Nanobody design against a UPF0250 protein

The target is UPF0250 protein GCM10007876_29280 from Oceanospirillaceae, and the chain shown may be one domain of it. Its site is formed by two helical stretches and their adjoining loops, with acidic side chains around a few hydrophobic ones.

Target sequence: MQNQEPPKIEFPCPGYPIKVLGENAHDFQDFVIETLRGLMPEDDIDLLGMRSAPSRNGRFLSITVKIVAQSEGHLSTIHETFMSSSRVRMVL

Starting nanobody (VHH): QVQLVETGGGLVQPGGSLRLSCTASGFTSNINLETWYRQAPGKQRELVAVIMIDNGKPNYTDSVRGRFTISRDNTKNMVYLQMNSLKPEDTAVYYCNVGSSRSWGQGTQVTVSS

Computed backbone of the complex, before any changes:
Amino acid sequence: MQNQEPPKIEFPCPGYPIKVLGENAHDFQDFVIETLRGLMPEDDIDLLGMRSAPSRNGRFLSITVKIVAQSEGHLSTIHETFMSSSRVRMVL
Amino acid sequence: QVQLVETGGGLVQPGGSLRLSCTASGFTSNINLETWYRQAPGKQRELVAVIMIDNGKPNYTDSVRGRFTISRDNTKNMVYLQMNSLKPEDTAVYYCNVGSSRSWGQGTQVTVSS
């Protein structure tokens, strides 16, 4: 029987990946950036490494970005804030 | 340039209530959300509550969910934080923010103590 707990993320966690999937609109990446700016300092967002990719049928846009996550509660707030928007389909 | 003024802080006993207000001027057109942060002595500033401007939907950290309510008065461009069932761990300087962590007001002190 394994008696070790799974590894837990230590906080602050730099380089934490967030993926936001939403409708493929011309301003969707800006929406993601501006939402993150309201939830963390700009220096905690890897804007230079941010990636966007359309879905295979082009209906969706996936934005991938690394951040500095401060706590499990911070991550939950980020995820729930994005999911509250009708522009967002999924947050991973 | 955005200017932020927080008001409504004070000294209250545990279980008490306060309502904080945020007046923002010098708007930018790119604001997606309005937020409340707090900073207790010796701790980092932390997110407390957020409200999405386009649909008015709020979100909260776990430590305040069910006790605090963020709301917005669109006609006055004011943001509120109603704080109920206050606890000593809520003691902090409270700051509002309008879509950017670069501009901060002076904050308003909330002290919860018997």
């Amino acid at each position: 029987m394994q008696n070790q707990e799974p590894p837990k993320i230590e906080f602050p966690c730099p380089g934490y990946p967030i993926k936001v999937l939403g409708e493929n609109a011309h301003d969707f990446q800006d929406f993601v950036i501006e939402t993150l700016r309201g939830l963390m300092p700009e220096d905690d967002i890897d804007l230079l490494g941010m990636r966007s990719a359309p879905s295979r049928n082009g209906r969706f846009l996936s934005i991938t970005v690394k951040i500095v996550a401060q706590s499990e509660g911070h991550l939950s707030t980020i995820h729930e804030t994005f999911m509250s928007s009708s522009r967002v389909r999924m947050v991973l | 340039q955005v200017q932020l003024v927080e008001t409504g802080g004070g000294l209250v006993q545990p279980g008490g209530s306060l309502r904080l207000s945020c007046t923002a001027s010098g708007f930018t057109s790119n604001i997606n959300l309005e937020t409340w942060y707090r900073q207790a002595p010796g701790k980092q500033r932390e997110l407390v509550a957020v409200i999405m401007i386009d649909n008015g939907k709020p979100n909260y950290t776990d430590s305040v969910r069910g006790r605090f309510t963020i709301s917005r008065d669109n006609t006055k461009n004011m943001v509120y934080l109603q704080m109920n069932s206050l606890k000593p761990e809520d003691t902090a300087v409270y700051y509002c923010n309008v879509g950017s962590s670069r501009s901060w007001g002076q904050g308003t002190q909330v002290t919860v103590s018997s």

Residues are numbered sequentially along each chain, not by an antibody scheme. Every structure and outcome here comes from computation, with no experimental measurement behind it. Substitutions are always in the nanobody, and each candidate is compared with the parent sequence, the best design up to that point.

1. The first candidate combines V50N and N59Y in CDR2 with S100H in CDR3. V50 rests on target L39, N59 hydrogen-bonds to target E80 and the T77 backbone, and S100 grazes target R37. It ranks far worse. No reliable pose emerges, and the three effects cannot be separated.

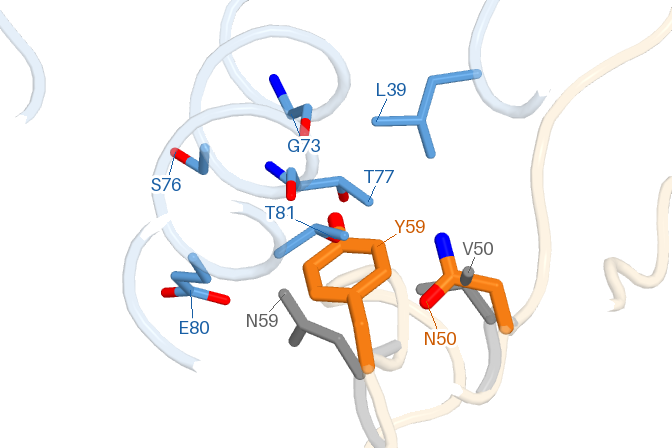
N59Y and V50N laid onto the earlier pose near target L39, T77 and E80, with old side chains gray, new ones orange and target residues blue. These views use one predicted model apiece and draw its polar contacts as dashes; the text counts only contacts that most of the models share.

2. N59Y now comes alone, replacing the asparagine that lies against target E80 and bonds to it and to T77. The calculation strongly disfavors it. The complex is again uncertain, so this substitution suffices for a large loss, perhaps because a ring is too bulky against the helix.

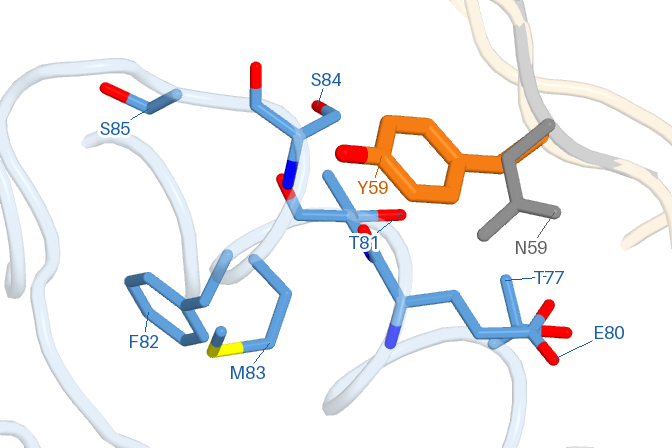
N59Y laid onto the earlier pose beside target T77, E80 and T81.

3. N59G removes that same side chain from target T77 and E80. Binding is predicted to be impaired, and the pose is unreliable. Glycine cannot crowd anything, so the position probably needs some side chain to fill it, though added backbone flexibility could also matter.

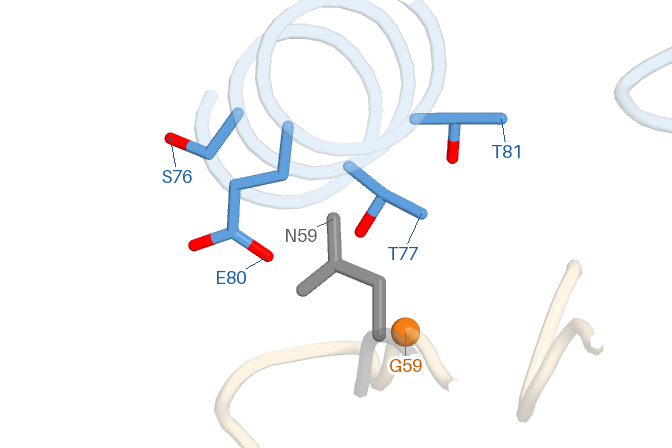
N59G near target T77, E80 and T81.

4. M52F puts a ring in place of the CDR2 methionine that contacts target F31. The ranking is essentially unchanged. F52 keeps F31 and adds target T81 and S85, but hydrogen bonds from N55 to the target S84 backbone and from N59 to target E80 disappear. Gains and losses may cancel.

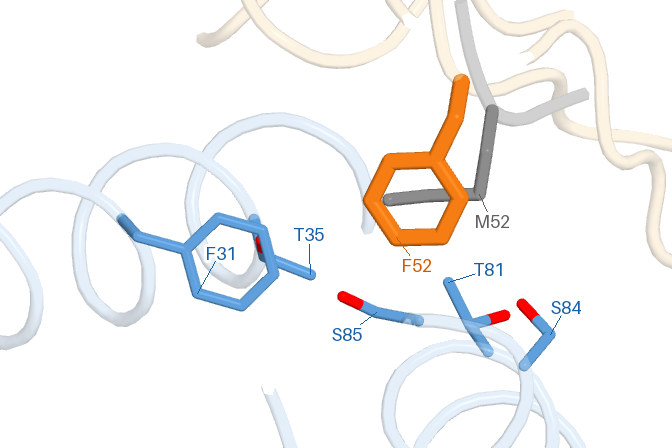
M52F among target F31, T81 and S85.

5. N32H in CDR1 comes with V50T and, in CDR3, G99Q. N32 hydrogen-bonds to target T35 and the F31 backbone, V50 contacts target L39, and G99 skims target E34, R37 and G38. This candidate ranks worse. With no dependable pose, the cause stays open.

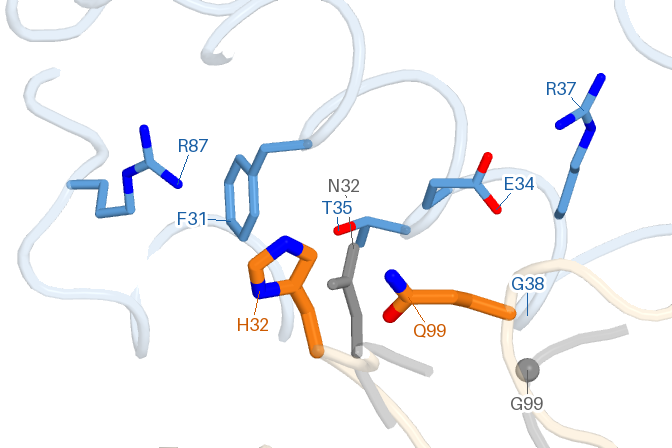
N32H and G99Q near target F31, E34, T35, R37 and G38.

6. Next come N32F, T35L and N59D. N32 bonds to target F31 and T35, the nanobody's own T35 brushes target G38, and N59 bonds to target T77 and E80. The set is predicted to impair binding severely. Its placement is uncertain; an aspartate beside target E80 could be repelled, but that effect is not isolated.

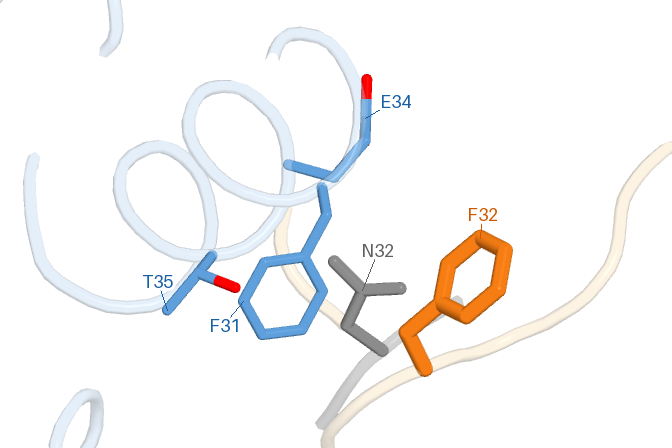
N32F laid onto the earlier pose beside target F31, E34 and T35.

7. N30R, N32D and L33Q all alter CDR1, where N30 grazes target E34, N32 engages target F31 and T35, and L33 lies on target T35 and G38. The calculation disfavors the combination and settles on no trustworthy pose. Losing leucine's nonpolar contact and bringing an acid near target E34 are both plausible costs.

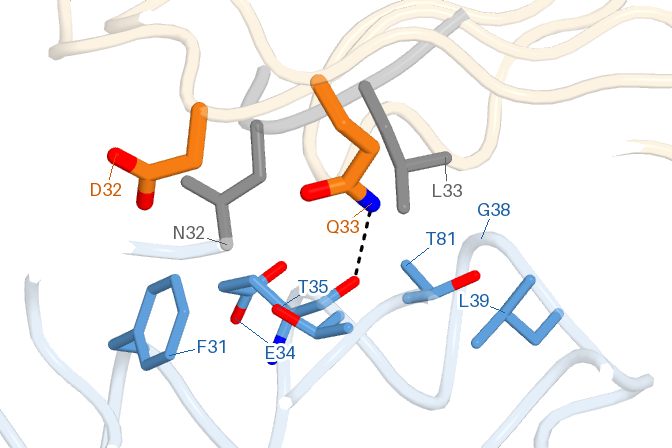
L33Q and N32D near target F31, E34, T35 and G38.

8. L33G accompanies S101M and R102K in CDR3. L33 covers target T35 and G38, S101 hydrogen-bonds to the target M40 backbone, and R102 forms a salt bridge with target E42. The candidate ranks worse and has no well-defined pose. Three contacting residues change at once, so none can be singled out.

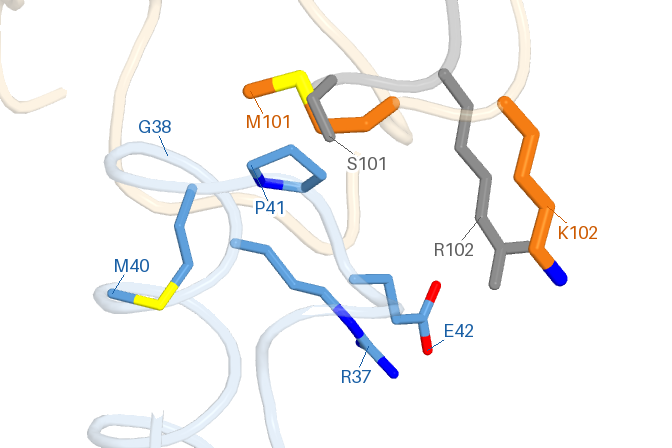
S101M and R102K near target R37, M40 and E42.

9. S29G in CDR1 and G56N in CDR2 replace residues without steady target contacts, while S100A replaces one that just reaches target R37. The ranking holds about level. Positions 29 and 56 stay free and A100 only brushes target E34, consistent with changes at the margin of the interface.

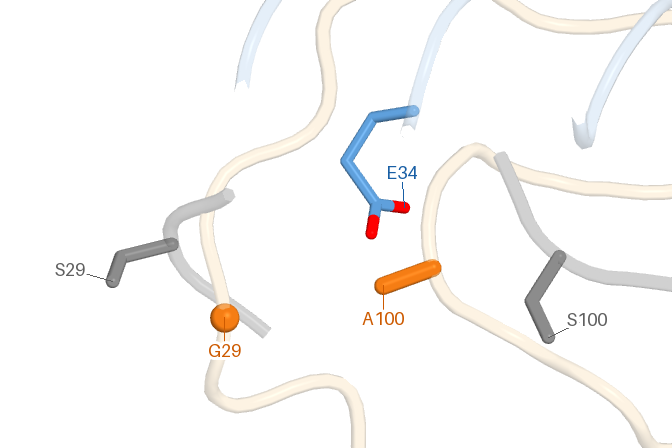
S100A and S29G, with the old binder laid onto the new pose and target E34 drawn.

10. This candidate carries N32Y, M52L and G56D. N32 bonds to target F31 and T35, M52 leans on target F31, and G56 has no steady partner. It ranks far better and becomes the parent sequence. Y32 spreads over target D30, F31 and E34 and hydrogen-bonds to D27, L52 settles on target T81, S84 and S85, and D56 remains out of contact. Tyrosine offers both a broad surface and a hydroxyl for an acidic rim, a likely advantage, although the credit belongs to the set.

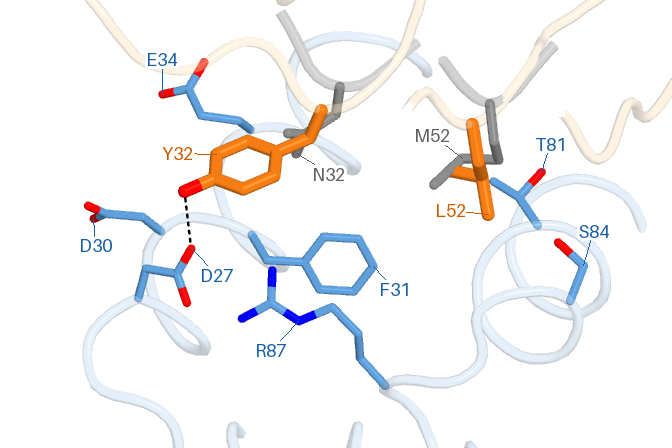
N32Y and M52L among target D27, D30, F31, E34, T81 and S84.

11. L33R puts a charge where leucine lies against target T35, G38 and L39. The calculation disfavors it heavily. R33 makes a salt bridge and a backbone hydrogen bond with target E34, but of leucine's contacts it keeps only G38, while V50 loses target T81 and L52 loses target S84. The new polar bonds apparently cannot repay the lost nonpolar fit.

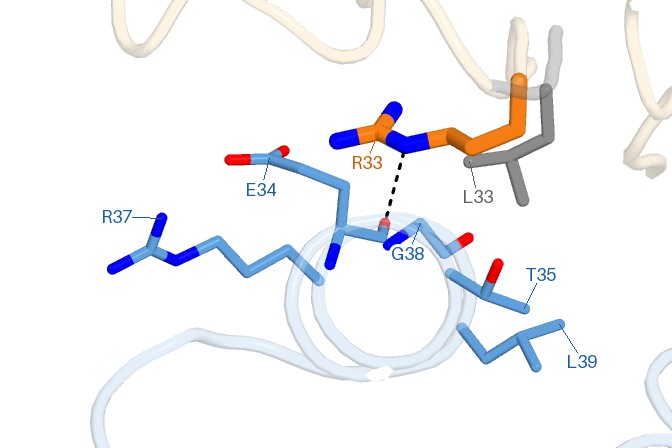
L33R beside target E34, T35, G38 and L39.

12. D54E lengthens a CDR2 acid that only just reaches target S85, S86 and R87. It is predicted to improve binding and is carried forward. E54 lies against target S85 and hydrogen-bonds to both serines, including the S86 backbone. The charge is unchanged, so the extra methylene probably supplies the needed reach. Meanwhile N59 trades its hydrogen bond to target E80 for packing.

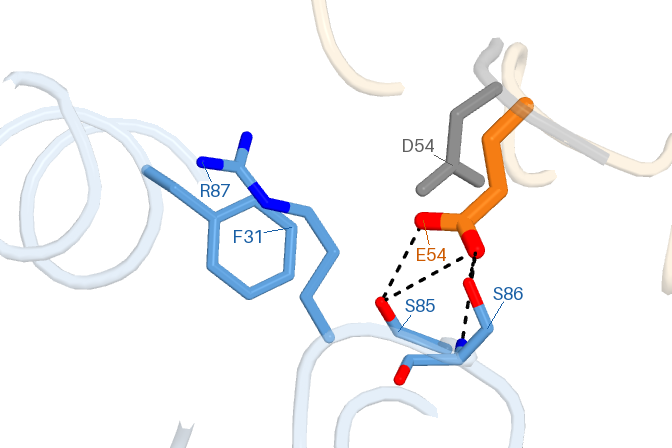
D54E beside target S85, S86 and R87.

13. K57N in CDR2 joins N59R and R102N. K57 rests on target S84, N59 rests on target E80, and R102 pairs with target E42 while sitting near the like-charged R37. The result ranks far worse. N57 and R59 keep the old contacts, but R59 forms no salt bridge, and N102 offers E42 only a hydrogen bond. The lost ion pair or the bulk at 59 may be responsible.

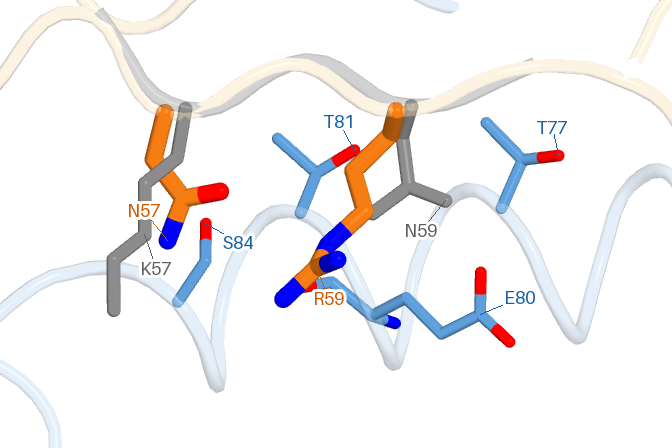
N59R and K57N near target E80 and S84.

14. N59I exchanges the amide lying against target E80 for a branched hydrocarbon. The calculation favors it, making this the parent sequence. I59 spans target T77, E80 and T81, although Y32 loses its bond to target D27, and L47 and L52 lose contact with target L39 and T81, respectively. A compact nonpolar group seems to suit the threonine methyls and the glutamate's aliphatic stem, a fit that glycine and tyrosine would both miss.

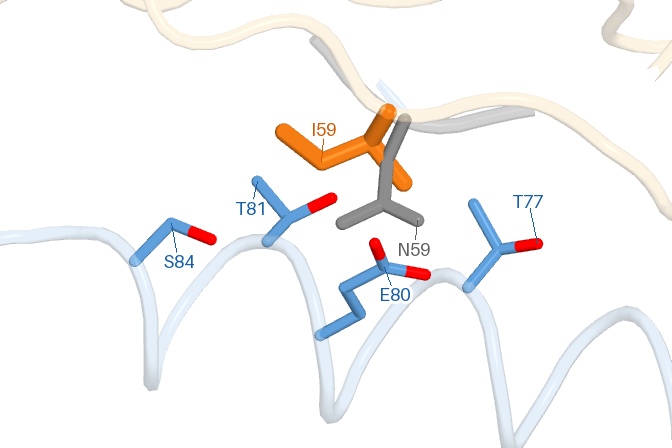
N59I against target T77, E80 and T81.

15. N30D comes with two isomer swaps, L52I and I59L. N30 grazes target D30, L52 contacts target S84 and S85, and I59 spans target T77, E80 and T81. A large impairment of binding is predicted. The new aspartate sits near target D27, I52 shifts to target T81, L59 misses target T77, and Y32 lets go of target D30. Charge repulsion and altered branching could both contribute.

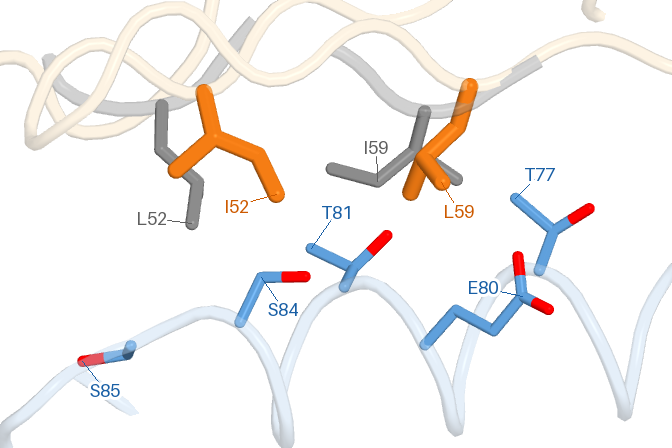
I59L and L52I near target T77, E80, T81, S84 and S85.

16. N30H and S100K accompany the reversion I59N. N30 brushes target D30, S100 hydrogen-bonds to target E34, and I59 covers target T77, E80 and T81. This candidate ranks worse. H30 has no steady partner, K100 touches E34 without a salt bridge, and N59 bonds to E80 but leaves both threonines. Giving up isoleucine's packing probably explains part of the loss.

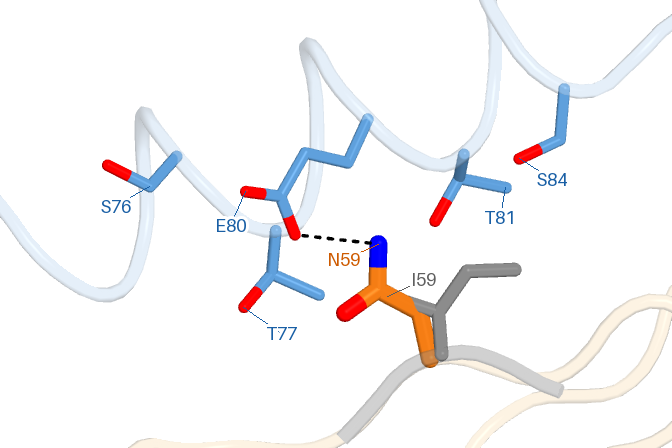
I59N beside target T77, E80 and T81.

17. Here N30H is combined with Y32Q and, in CDR2, P58R. N30 and P58 lightly touch target D30 and E80, respectively, while Y32 bonds to target D30 and covers D30, F31 and E34. The calculation disfavors the trio. Q32 retains only F31, H30 makes no lasting contact, and R58 merely grazes E80. The missing ring is a likely cost, though it is not tested alone.

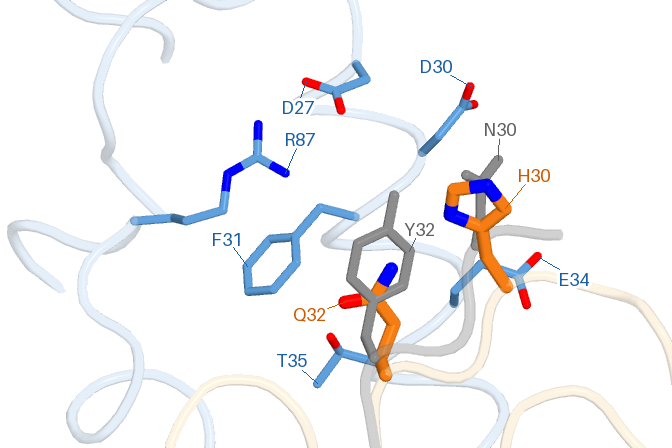
Y32Q and N30H near target D30, F31 and E34.

18. E34M in CDR1 and I53V in CDR2 change residues with no steady target contact, while I59N replaces the isoleucine on target T77, E80 and T81. Binding is predicted to be impaired. M34 and V53 stay out of contact, and N59 makes only a hydrogen bond to E80. This agrees with the preference for isoleucine, although indirect effects on the loops remain possible.

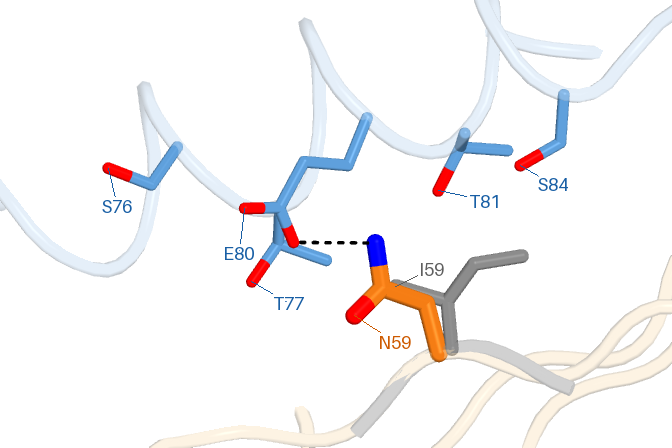
I59N near target T77, E80 and T81.

The best design is candidate 14, carrying N32Y, M52L, D54E, G56D and N59I. It ranks far better than the starting nanobody, and its interface is predicted with confidence.

Final sequence: QVQLVETGGGLVQPGGSLRLSCTASGFTSNIYLETWYRQAPGKQRELVAVILIENDKPIYTDSVRGRFTISRDNTKNMVYLQMNSLKPEDTAVYYCNVGSSRSWGQGTQVTVSS

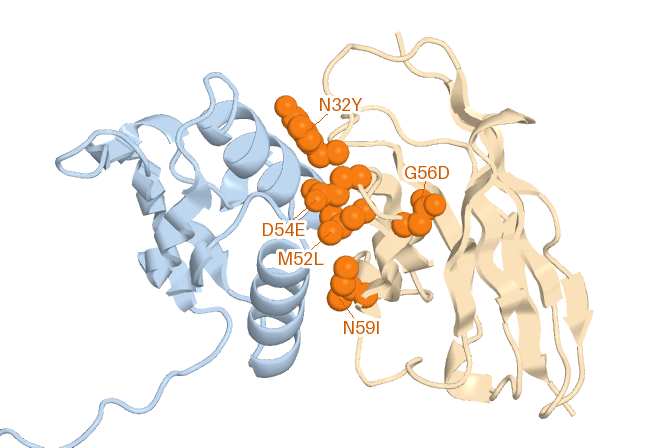
The final complex, with the target pale blue, the nanobody pale orange and side chains that differ from the start as orange spheres.

For this target, the predictions favor close packing on the helices with polar contacts around it. The clearest preferences, each shown by a single substitution, are leucine over arginine at 33 against target T35 and G38, glutamate at 54 to reach target S85 and S86, and isoleucine at 59 across target T77, E80 and T81. Tyrosine at 32, over target D30, F31 and E34, and leucine at 52, on target S84 and S85, are favored as part of one set.

The modelled interface also keeps V50 on target L39, Y37 bonded to the target G38 backbone, N55 and K57 on target S84, and S100 bonded to target E34. Salt bridges join R65 to target E80 and R102 to target E42, though none of these supporting contacts is tested alone.

The calculations argue against tyrosine or glycine at 59 and, less directly, against new acids near the target's acidic rim. They also discourage adding positive charge merely because the site is acidic: even a new salt bridge accompanies a far worse ranking when nonpolar packing is given up for it.